The target was a bacterial KilA-N domain-containing protein.

Target sequence: MAKITVQKTDVTILKINDTDYISLTDIAKYKTTDANAVIANWLRNRMTIEYLGLWEILYNPHFKPLEFEGFKKEAGLNAFTLSPQKWIETTCAIGIISKSGRYGGTFAHKDIAFKFASWISVEFELYIVKERIDSSN

Starting nanobody sequence: EVQLVESGGGLVQAGGSLRLSCAASGSIDSVLQVGWYRQAPGKQRVVVASIVRLDEIAYSNSVKGRFTISRDNAKNTVYLQMNSLKPEDTAVYYCWLYLEDMELYWGQGTQVTVSS

The two are predicted to dock like this:
């Protein structure tokens, strides 16, 4: 395992078959102590499910299209929840991996991890805008 | 909108061969992924083979080495060459594709029956 530092946060990188996988769990810790909750919120988003599926459709011939279409239809509904493990097991996705154990977590292909980081950053920017508005009044 | 029509199914003796075709009503040059599912009697549809845009191919373990997926973009057609057929290959075979619109298109299916 290797680590990189992003904005004073150490982020774990796994290399699997010459492909870098980046810890979403470590990225989420930049924002919160409850990384699993942030990742779960991200996975409930329809745009996230569509992006994950597109990546798999482009690069993963083992991906299961019928199962993906099921999640795509359900995404964004109030009752919809999705764990990384259920996504992986149901669709045979390879863009996200789950590792159990002491140093485990959710890891993603670099393309997907950058999307997650951008989602975290946009949410952080909205928080800053809200703080400025409240402070001015 | 793209329509898909499968053909080439039928009855064949165990050990025989069939070639399935899936003709698309429009260009398949820009497809993101194409593939074949099959549905055996009383079972759910399962993946048989697929090709992604970068020409990487996957086969289910049950057909690896016996089946070959290919495509001919000039003819807007996807093929499944099925060799060394077994009774357990008996199923309705469906082709699918994803186009750049991210919509999934299915064919109507073609029956393959392998007798002992």
């Amino acid at each position: 395992m290797a680590k990189i530092t992003v904005q004073k946060t150490d982020v774990t990188i796994l290399k699997i078959n010459d492909t870098d996988y980046i810890s979403l769990t470590d990225i989420a810790k930049y924002k919160t102590t409850d990384a699993n909750a942030v990742i779960a919120n991200w996975l409930r988003n329809r745009m996230t499910i569509e992006y994950l599926g597109l990546w798999e459709i482009l690069y993963n011939p083992h991906f299961k299209p019928l199962e993906f279409e099921g999640f795509k239809k359900e995404a964004g509904l109030n009752a919809f929840t999705l764990s990384p493990q259920k996504w992986i097991e149901t669709t045979c996705a390879i863009g996200i991996i789950s590792k159990s154990g002491r140093y485990g977590g959710t890891f993603a292909h670099k393309d997907i991890a950058f999307k997650f980081a951008s989602w975290i950053s946009v949410e952080f920017e909205l928080y800053i805008v809200k703080e400025r508005i409240d402070s001015s009044n | 909108e793209v329509q898909l029509v499968e053909s080439g199914g039928g009855l064949v003796q165990a050990g025989g061969s069939l070639r399935l075709s899936c003709a698309a009503s429009g260009s398949i040059d820009s497809v993101l992924q194409v593939g074949w599912y099959r549905q055996a009697p009383g079972k759910q549809r399962v993946v048989v083979a697929s090709i992604v845009r970068l020409d990487e191919i996957a086969y289910s373990n049950s057909v690896k080495g016996r089946f070959t997926i290919s495509r001919d973009n000039a003819k807007n057609t996807v093929y499944l060459q099925m060799n060394s057929l077994k009774p357990e290959d008996t199923a309705v075979y469906y082709c699918w594709l994803y186009l750049e619109d991210m919509e999934l298109y299915w064919g109507q299916g073609t029956q393959v029956t392998v007798s002992s």

Every structure and binding outcome described here was computed, and none was measured by experiment.

## Variant 1

The first swaps in the binder were Ser50 to Gly, Tyr98 to Arg and Leu104 to Phe. Ser50 had hydrogen-bonded to the backbone of target Pro61. Tyr98 had lain against target Ile57, Pro65, Phe68 and Glu69, hydrogen-bonding to the last, and Leu104 had also met Pro65 and Glu69.

Predicted binding was greatly reduced from the start, and the complex could not be modelled reliably. A charged arginine may suit this largely nonpolar patch poorly, although no swap was tested alone.

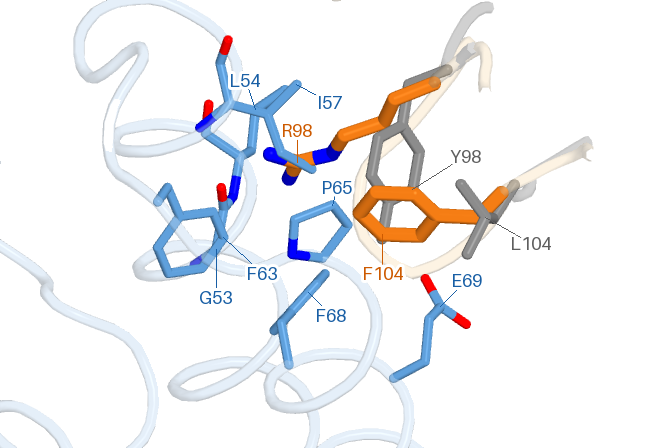
Tyr98 to Arg and Leu104 to Phe, overlaid on the earlier pose near target Ile57, Pro65 and Glu69, with old side chains gray, new ones orange and target residues blue. Here and below, any dashes link polar atoms that lie close in one sampled model; the text follows the consensus of the predictions, so the two can differ.

## Variant 2

This variant combined Ser50 to Ile, Val52 to Phe and Met102 to Ala. Ser50 had bonded to target Pro61, and Val52 had rested on target Leu58, Asn60 and Pro61. Met102 had covered target Leu54, Ile57 and Phe68, with its backbone bonded to Lys72.

The variant scored far below the starting design and had no dependable placement. Bulkier residues may have crowded the target's Pro61 loop, while alanine would offer little of methionine's reach.

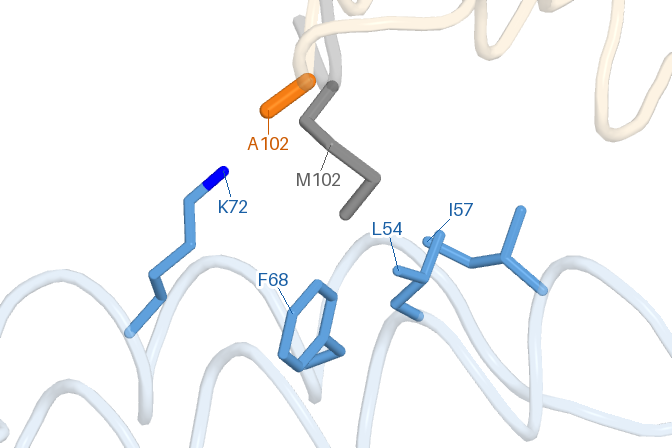
Met102 to Ala, overlaid on the earlier pose beside target Leu54, Ile57, Phe68 and Lys72.

## Variant 3

Three CDR2 side chains were shortened: Val52 to Ala, Leu54 to Ser and Ala58 to Gly. Together, the original residues had covered the target from Leu58 to His62.

A large predicted loss followed, leaving the new contacts uncertain. Removing so much nonpolar surface at once probably left CDR2 little to hold this stretch with.

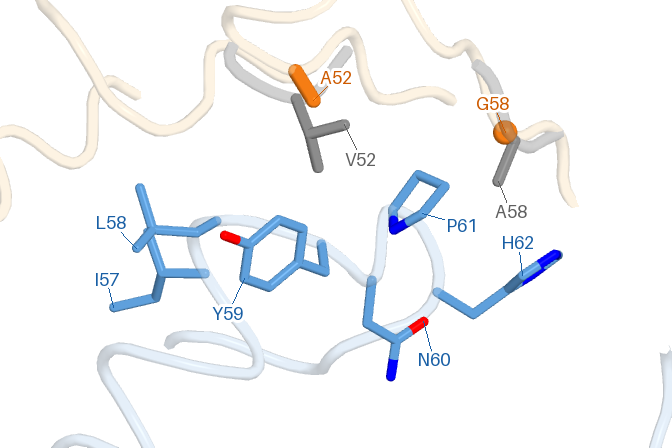
Val52 to Ala and Ala58 to Gly, superimposed on the earlier pose along target Ile57 to His62.

## Variant 4

Val52 to Ala was next paired with Leu54 to Gln and Glu56 to Asp. Val52 had contacted target Leu58, Asn60 and Pro61, binder Leu54 had leaned on target Tyr59, and Glu56 had only grazed target Tyr59 and Pro61.

Predicted binding was much weaker than at the start, and no clear arrangement emerged. The alanine shared with variant 3 suggested that position 52 needed more bulk than a methyl group.

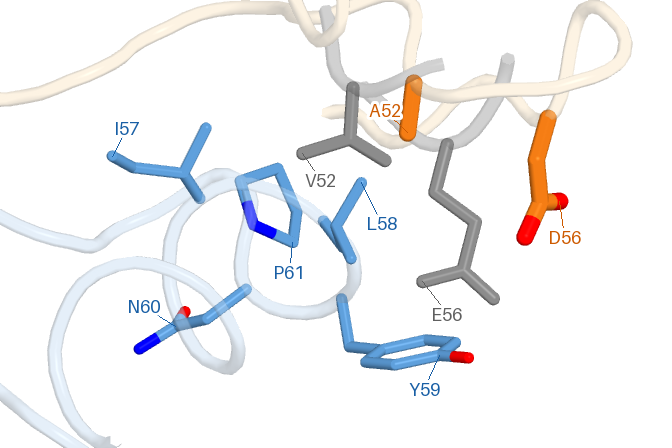
Val52 to Ala and Glu56 to Asp near target Leu58, Tyr59 and Pro61.

## Variant 5

The binder received Ser50 to Tyr, Ile57 to Thr and Tyr98 to Phe. Ser50 had bonded to target Pro61, which binder Ile57 had brushed, and Tyr98 had bonded to target Glu69.

The set was predicted to be highly damaging. No trustworthy model showed why, but a tyrosine ring may not fit where the small serine had approached the target backbone.

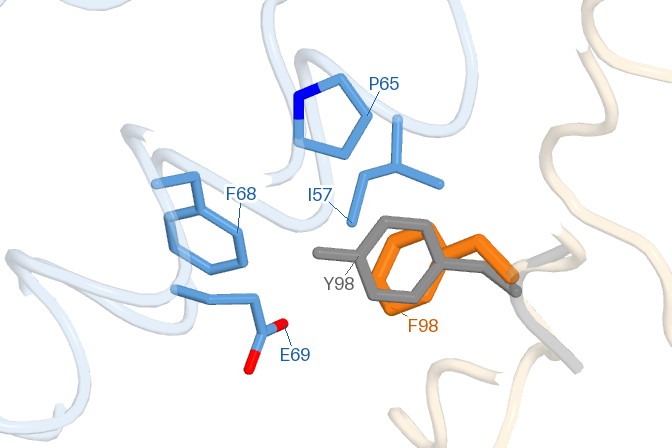
Tyr98 to Phe, overlaid on the earlier pose among target Ile57, Pro65, Phe68 and Glu69.

## Variant 6

The swaps were Arg53 to Leu, Glu56 to Arg and Met102 to Gly. Arg53 had made marginal contact with target Leu58, as had Glu56 with target Tyr59 and Pro61. Met102 had sat against target Leu54, Ile57 and Phe68.

This variant scored far below the start, which remained the best design so far. Its interface was unresolved, but as in variant 2, loss of the long nonpolar side chain at 102 was a plausible cause.

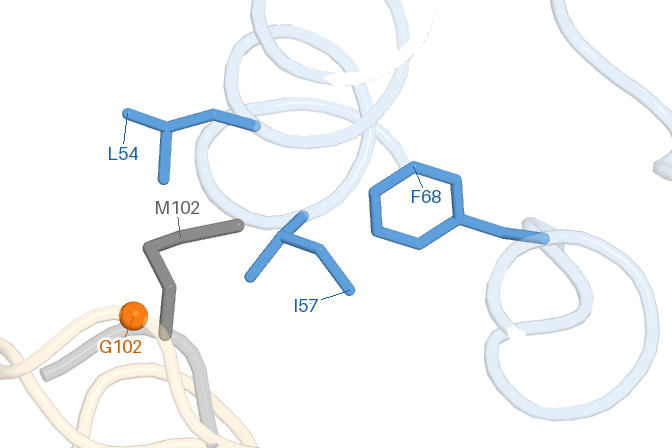
Met102 to Gly beside target Leu54, Ile57 and Phe68.

## Variant 7

Binder Leu54 to Met, Ala58 to Gly and Tyr98 to Phe were made together. The leucine had touched target Tyr59, the alanine target Pro61 and His62, and the tyrosine target Ile57, Pro65, Phe68 and Glu69.

Predicted binding was improved, and all three swaps were carried forward. Met54 had no stable contact, and Gly58 only skimmed the loop. Phe98 kept target Ile57 and Phe68 but lost Pro65 and Glu69, while binder Gln33 newly settled against target Ile57. These changes were mostly losses and did not explain the gain.

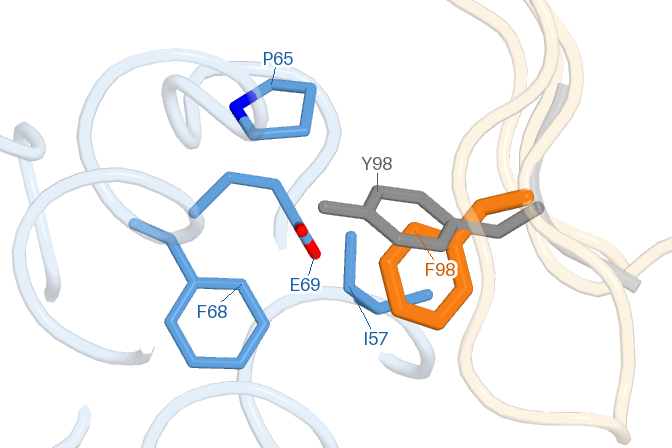
Tyr98 to Phe among target Ile57, Pro65, Phe68 and Glu69.

## Variant 8

Val52 to Ile, Glu56 to Arg and Phe98 to Tyr were applied to variant 7. Val52 had met target Leu58, Asn60 and Pro61, Glu56 had grazed target Tyr59 and Pro61, and Phe98 had rested on target Ile57 and Phe68.

Predicted binding was essentially unchanged, so the swaps were not kept. Ile52 exchanged target Leu58 for Tyr59, Arg56 stayed peripheral, and Tyr98 recovered target Pro65 and the bond to Glu69. That bond may have done little more than repay the cost of removing water from its partners.

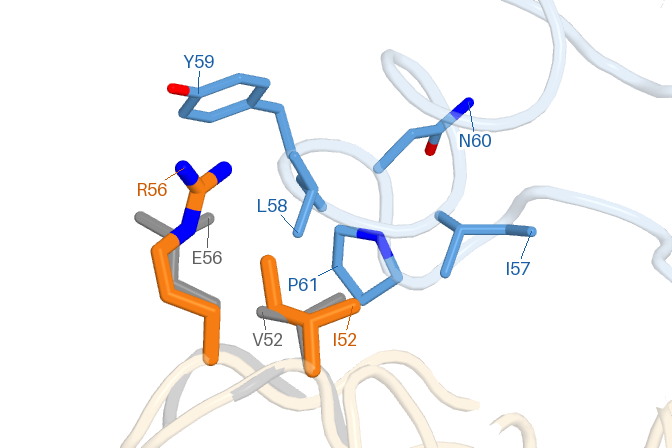
Val52 to Ile and Glu56 to Arg along target Ile57 to Pro61.

## Variant 9

This binder carried Ser50 to Thr, Gly58 to Asp and Tyr59 to Ala. Ser50 had bonded to the backbone of target Pro61. Gly58 had lightly touched target Pro61 and His62, and binder Tyr59 had just reached His62.

The result was a large predicted loss against variant 7, with no reliable complex. Space beside the loop may have been too tight for a branched residue at 50 or a charged one at 58.

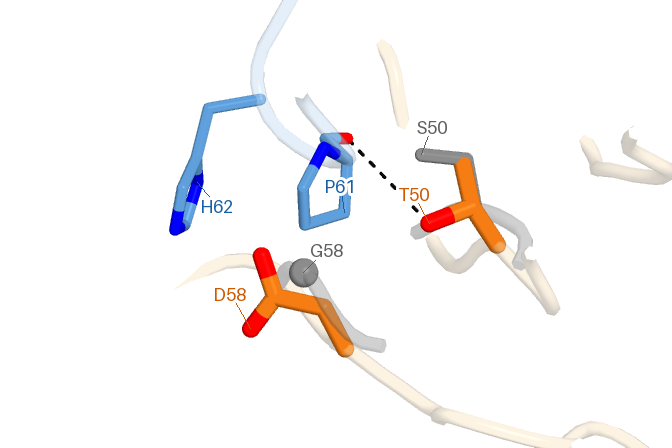
Gly58 to Asp and Ser50 to Thr beside target Pro61 and His62.

## Variant 10

Gln33 to Met was combined with Val52 to Ile and Glu56 to Arg. Gln33 had touched target Ile57 and hydrogen-bonded to its backbone and that of Asn60. Val52 had lain on target Leu58, Asn60 and Pro61, with Glu56 at the edge of the site.

The variant scored above variant 7 and became the best design so far. Met33 gave up the hydrogen bonds but spanned target Ile57, Pro61, Phe63 and Pro65. Ile52 covered target Tyr59 to Pro61, and Arg56 bonded to the backbone of that tyrosine. Binder Arg53 gained bonds to target Tyr59 and the Leu58 backbone, while binder Leu32 lost its contact with Leu58.

Because the other two swaps had brought no gain in variant 8, methionine's fit on this nonpolar surface was the likeliest cause. The two variants also differed at 98, however, so its effect was not isolated.

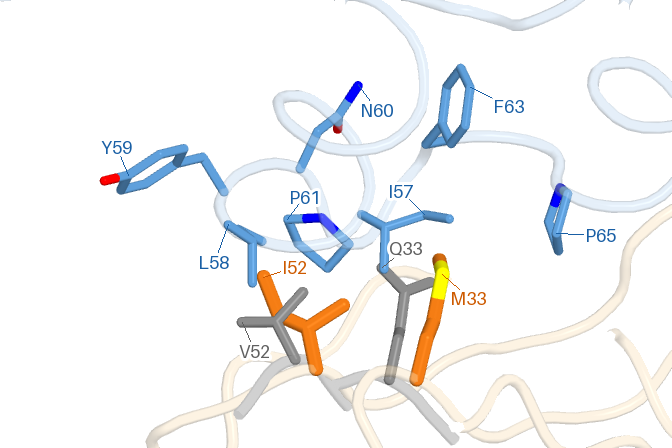
Gln33 to Met and Val52 to Ile near target Ile57, Tyr59, Pro61, Phe63 and Pro65.

## Variant 11

The next swaps were Met33 to Arg, Phe98 to Tyr and Met102 to Gly. Met33 had contacted target Ile57, Pro61, Phe63 and Pro65, and Phe98 target Ile57 and Phe68. Met102 had touched target Leu54 and bonded through its backbone to Lys72.

Predicted binding was far weaker than for variant 10, and the binder could not be placed with certainty. Likely reasons were a charge on the nonpolar surface facing position 33 and the missing side chain at 102.

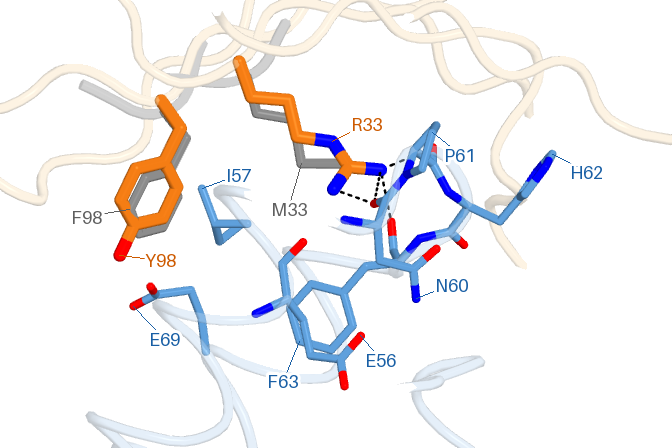
Met33 to Arg and Phe98 to Tyr near target Ile57, Pro61, Phe63 and Glu69.

## Variant 12

Arg53 to Asn and Arg56 to Gln accompanied Leu104 to Phe. Both arginines had hydrogen-bonded to target Tyr59, Arg53 also to target Leu58, and Leu104 had rested on target Pro65 and Glu69.

These swaps were predicted to be severely damaging and yielded no credible interface. The shorter amides may have fallen short of the target, or phenylalanine, also present in variant 1, may have been too bulky at 104.

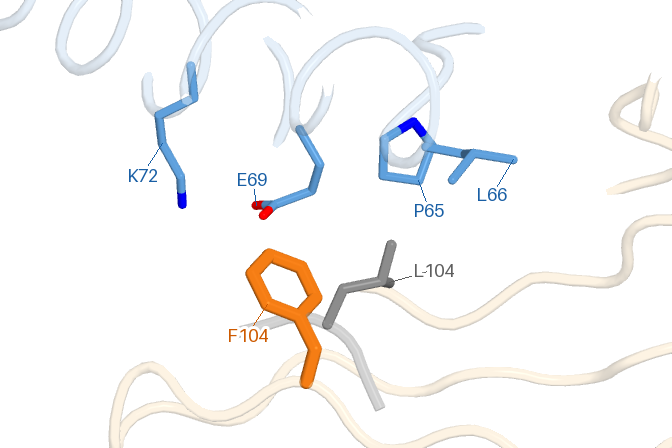
Leu104 to Phe, superimposed on the earlier pose near target Pro65, Leu66, Glu69 and Lys72.

## Variant 13

This variant introduced Ile52 to Asn, Gly58 to Leu and Leu104 to Asn. Ile52 had covered target Tyr59 to Pro61, Gly58 had skimmed target Pro61 and His62, and Leu104 had met target Pro65 and Glu69.

It scored far below the best design so far, with its contacts undetermined. Polar amides probably made poor partners for the two proline rings, and leucine may have crowded the loop.

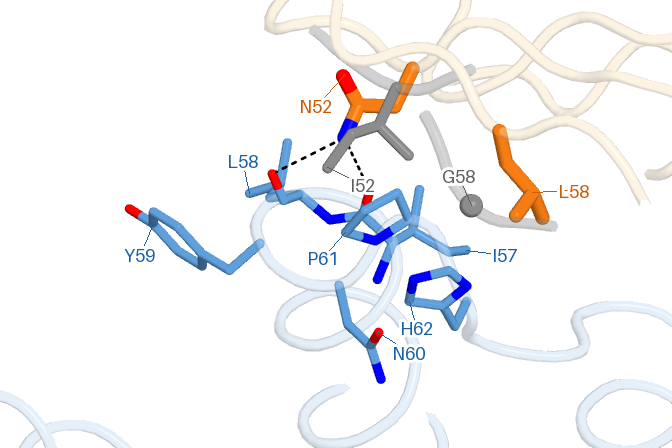
Ile52 to Asn and Gly58 to Leu along target Ile57 to His62.

## Variant 14

The binder swaps were Met54 to Gly, Phe98 to Tyr and Met102 to Leu. Met54 had lacked a lasting contact, Phe98 had touched target Ile57 and Phe68, and Met102 had engaged target Leu54 and Lys72.

The combination was predicted to be tolerated without a gain, and variant 10 was retained. Gly54 stayed clear of the target, Tyr98 regained target Pro65 and Glu69, and Leu102 made only glancing contacts. Met33 lost target Pro65, and Arg53 lost its bond to target Leu58. The gains and losses may have cancelled.

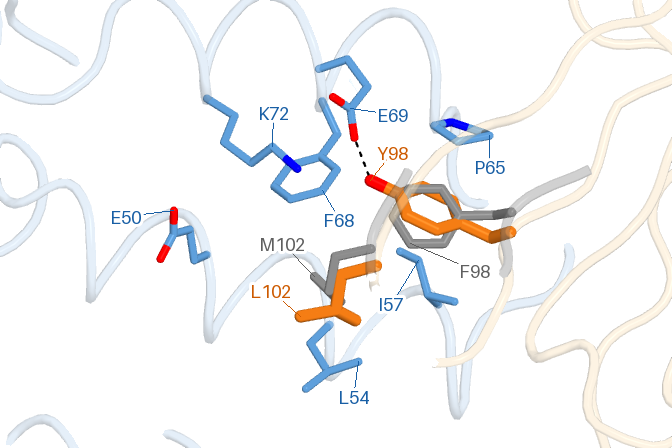
Phe98 to Tyr and Met102 to Leu near target Leu54, Phe68, Glu69 and Lys72.

## Variant 15

Asp55 to Gly and Glu100 to Asp were made alongside Phe98 to Tyr. Of the old residues, only Phe98 had consistently touched the target, at Ile57 and Phe68.

A predicted gain over variant 10 made this the best design so far. Tyr98 added target Pro65 and a hydrogen bond to Glu69, whereas Gly55 and Asp100 made no stable contact. Binder Leu32, Met54 and Met102 picked up target Leu58, Tyr59 and Ile57, respectively, while Ile52 lost target Asn60 and Arg53 lost its hydrogen bonds.

Tyrosine had brought no net gain in variants 8 and 14, so the other swaps may have helped indirectly by letting the binder's loops settle differently.

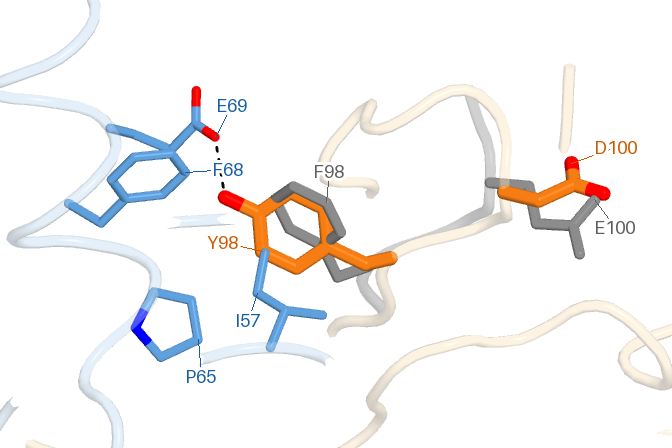
Phe98 to Tyr and Glu100 to Asp, with target Ile57, Pro65, Phe68 and Glu69.

## Variant 16

Val31 to Ile, Met102 to Leu and Glu103 to Asn were applied to variant 15. Val31 and Glu103 had lacked stable contacts, while Met102 had lain on target Leu54 and Ile57 and bonded to Lys72.

Predicted binding stayed about the same, and the swaps were not carried forward. Leu102 kept only target Leu54, and Tyr98 lost target Pro65 but gained a bond to Lys72. Together with variant 14, this suggested that another medium-sized aliphatic residue could stand in for methionine.

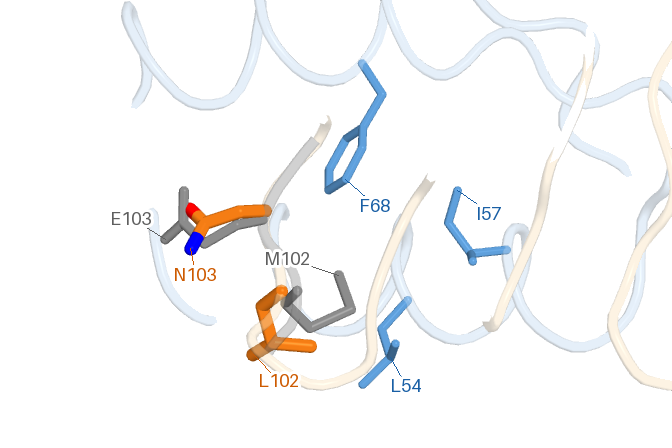
Met102 to Leu and Glu103 to Asn, with target Leu54, Ile57 and Phe68.

## Variant 17

Here the swaps were Ile52 to Gly, Met102 to Lys and Leu104 to Phe. Ile52 had contacted target Tyr59 and Pro61, Met102 target Leu54, Ile57 and Lys72, and Leu104 target Pro65 and Glu69.

Predicted binding was sharply reduced, and the modelled complex was unreliable. Any of the three could have contributed, since glycine removed a nonpolar contact, lysine brought charge to a hydrophobic patch, and phenylalanine added bulk.

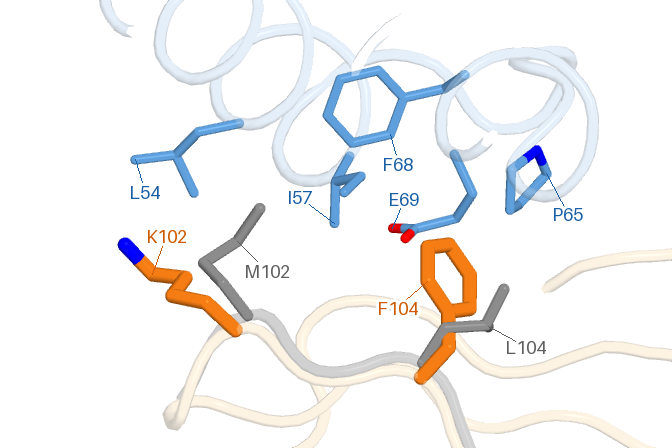
Met102 to Lys and Leu104 to Phe, overlaid on the earlier pose near target Leu54, Ile57, Pro65 and Glu69.

## Variant 18

Ser50 to Glu was combined with Ile52 to Val and Met102 to Tyr. Ser50 had by now only brushed target Pro61, Ile52 had rested on target Tyr59 and Pro61, and Met102 on target Leu54 and Ile57.

The variant scored far below variant 15 and gave no convincing placement. Valine had served at 52 in earlier designs, so the charged glutamate or the rigid tyrosine ring was the more likely cause.

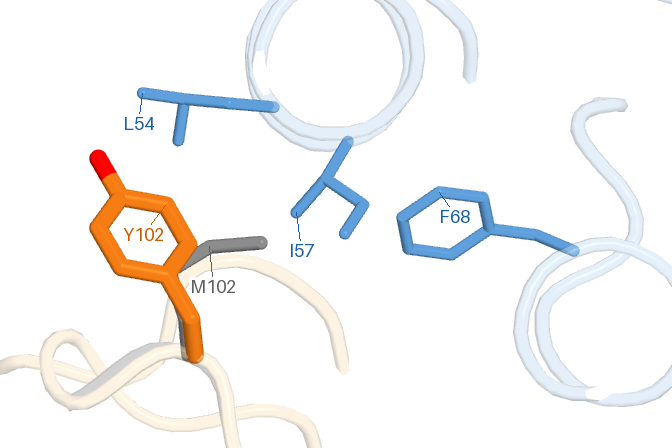
Met102 to Tyr, superimposed on the earlier pose beside target Leu54, Ile57 and Phe68.

## Final design and target preferences

Variant 15 was the best design overall, with far stronger predicted binding than the start. Its net swaps were Gln33 to Met, Val52 to Ile, Leu54 to Met, Asp55 to Gly, Glu56 to Arg, Ala58 to Gly and Glu100 to Asp.

Final sequence: EVQLVESGGGLVQAGGSLRLSCAASGSIDSVLMVGWYRQAPGKQRVVVASIIRMGRIGYSNSVKGRFTISRDNAKNTVYLQMNSLKPEDTAVYYCWLYLDDMELYWGQGTQVTVSS

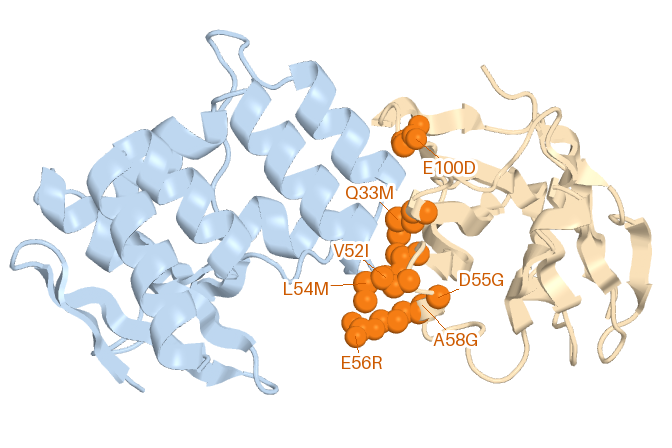
The final complex, with the target pale blue, the binder pale orange and side chains that differ from the start as orange spheres.

The predictions favored nonpolar coverage of the target's two helical segments and the loop between them. On the binder, this meant methionine at 33 across target Ile57, Pro61, Phe63 and Pro65, and isoleucine or valine at 52 against target Pro61. In CDR3 it meant tyrosine or phenylalanine at 98 against target Ile57 and Phe68, methionine or leucine at 102 near target Leu54, and leucine at 104 on target Pro65. Binder Tyr37, Arg45, Trp96 and Trp106 held the region around target Pro65 and Leu66 but were never varied.

Beside the target loop, the predictions favored small binder residues: serine at 50 and glycine or alanine at 58. They disfavored variants with positive charge at 33, 98 or 102, very small or aromatic residues at 52 or 102, asparagine at 52 or 104, or phenylalanine at 104. Because swaps always came in groups, these preferences remain inferences from shared outcomes.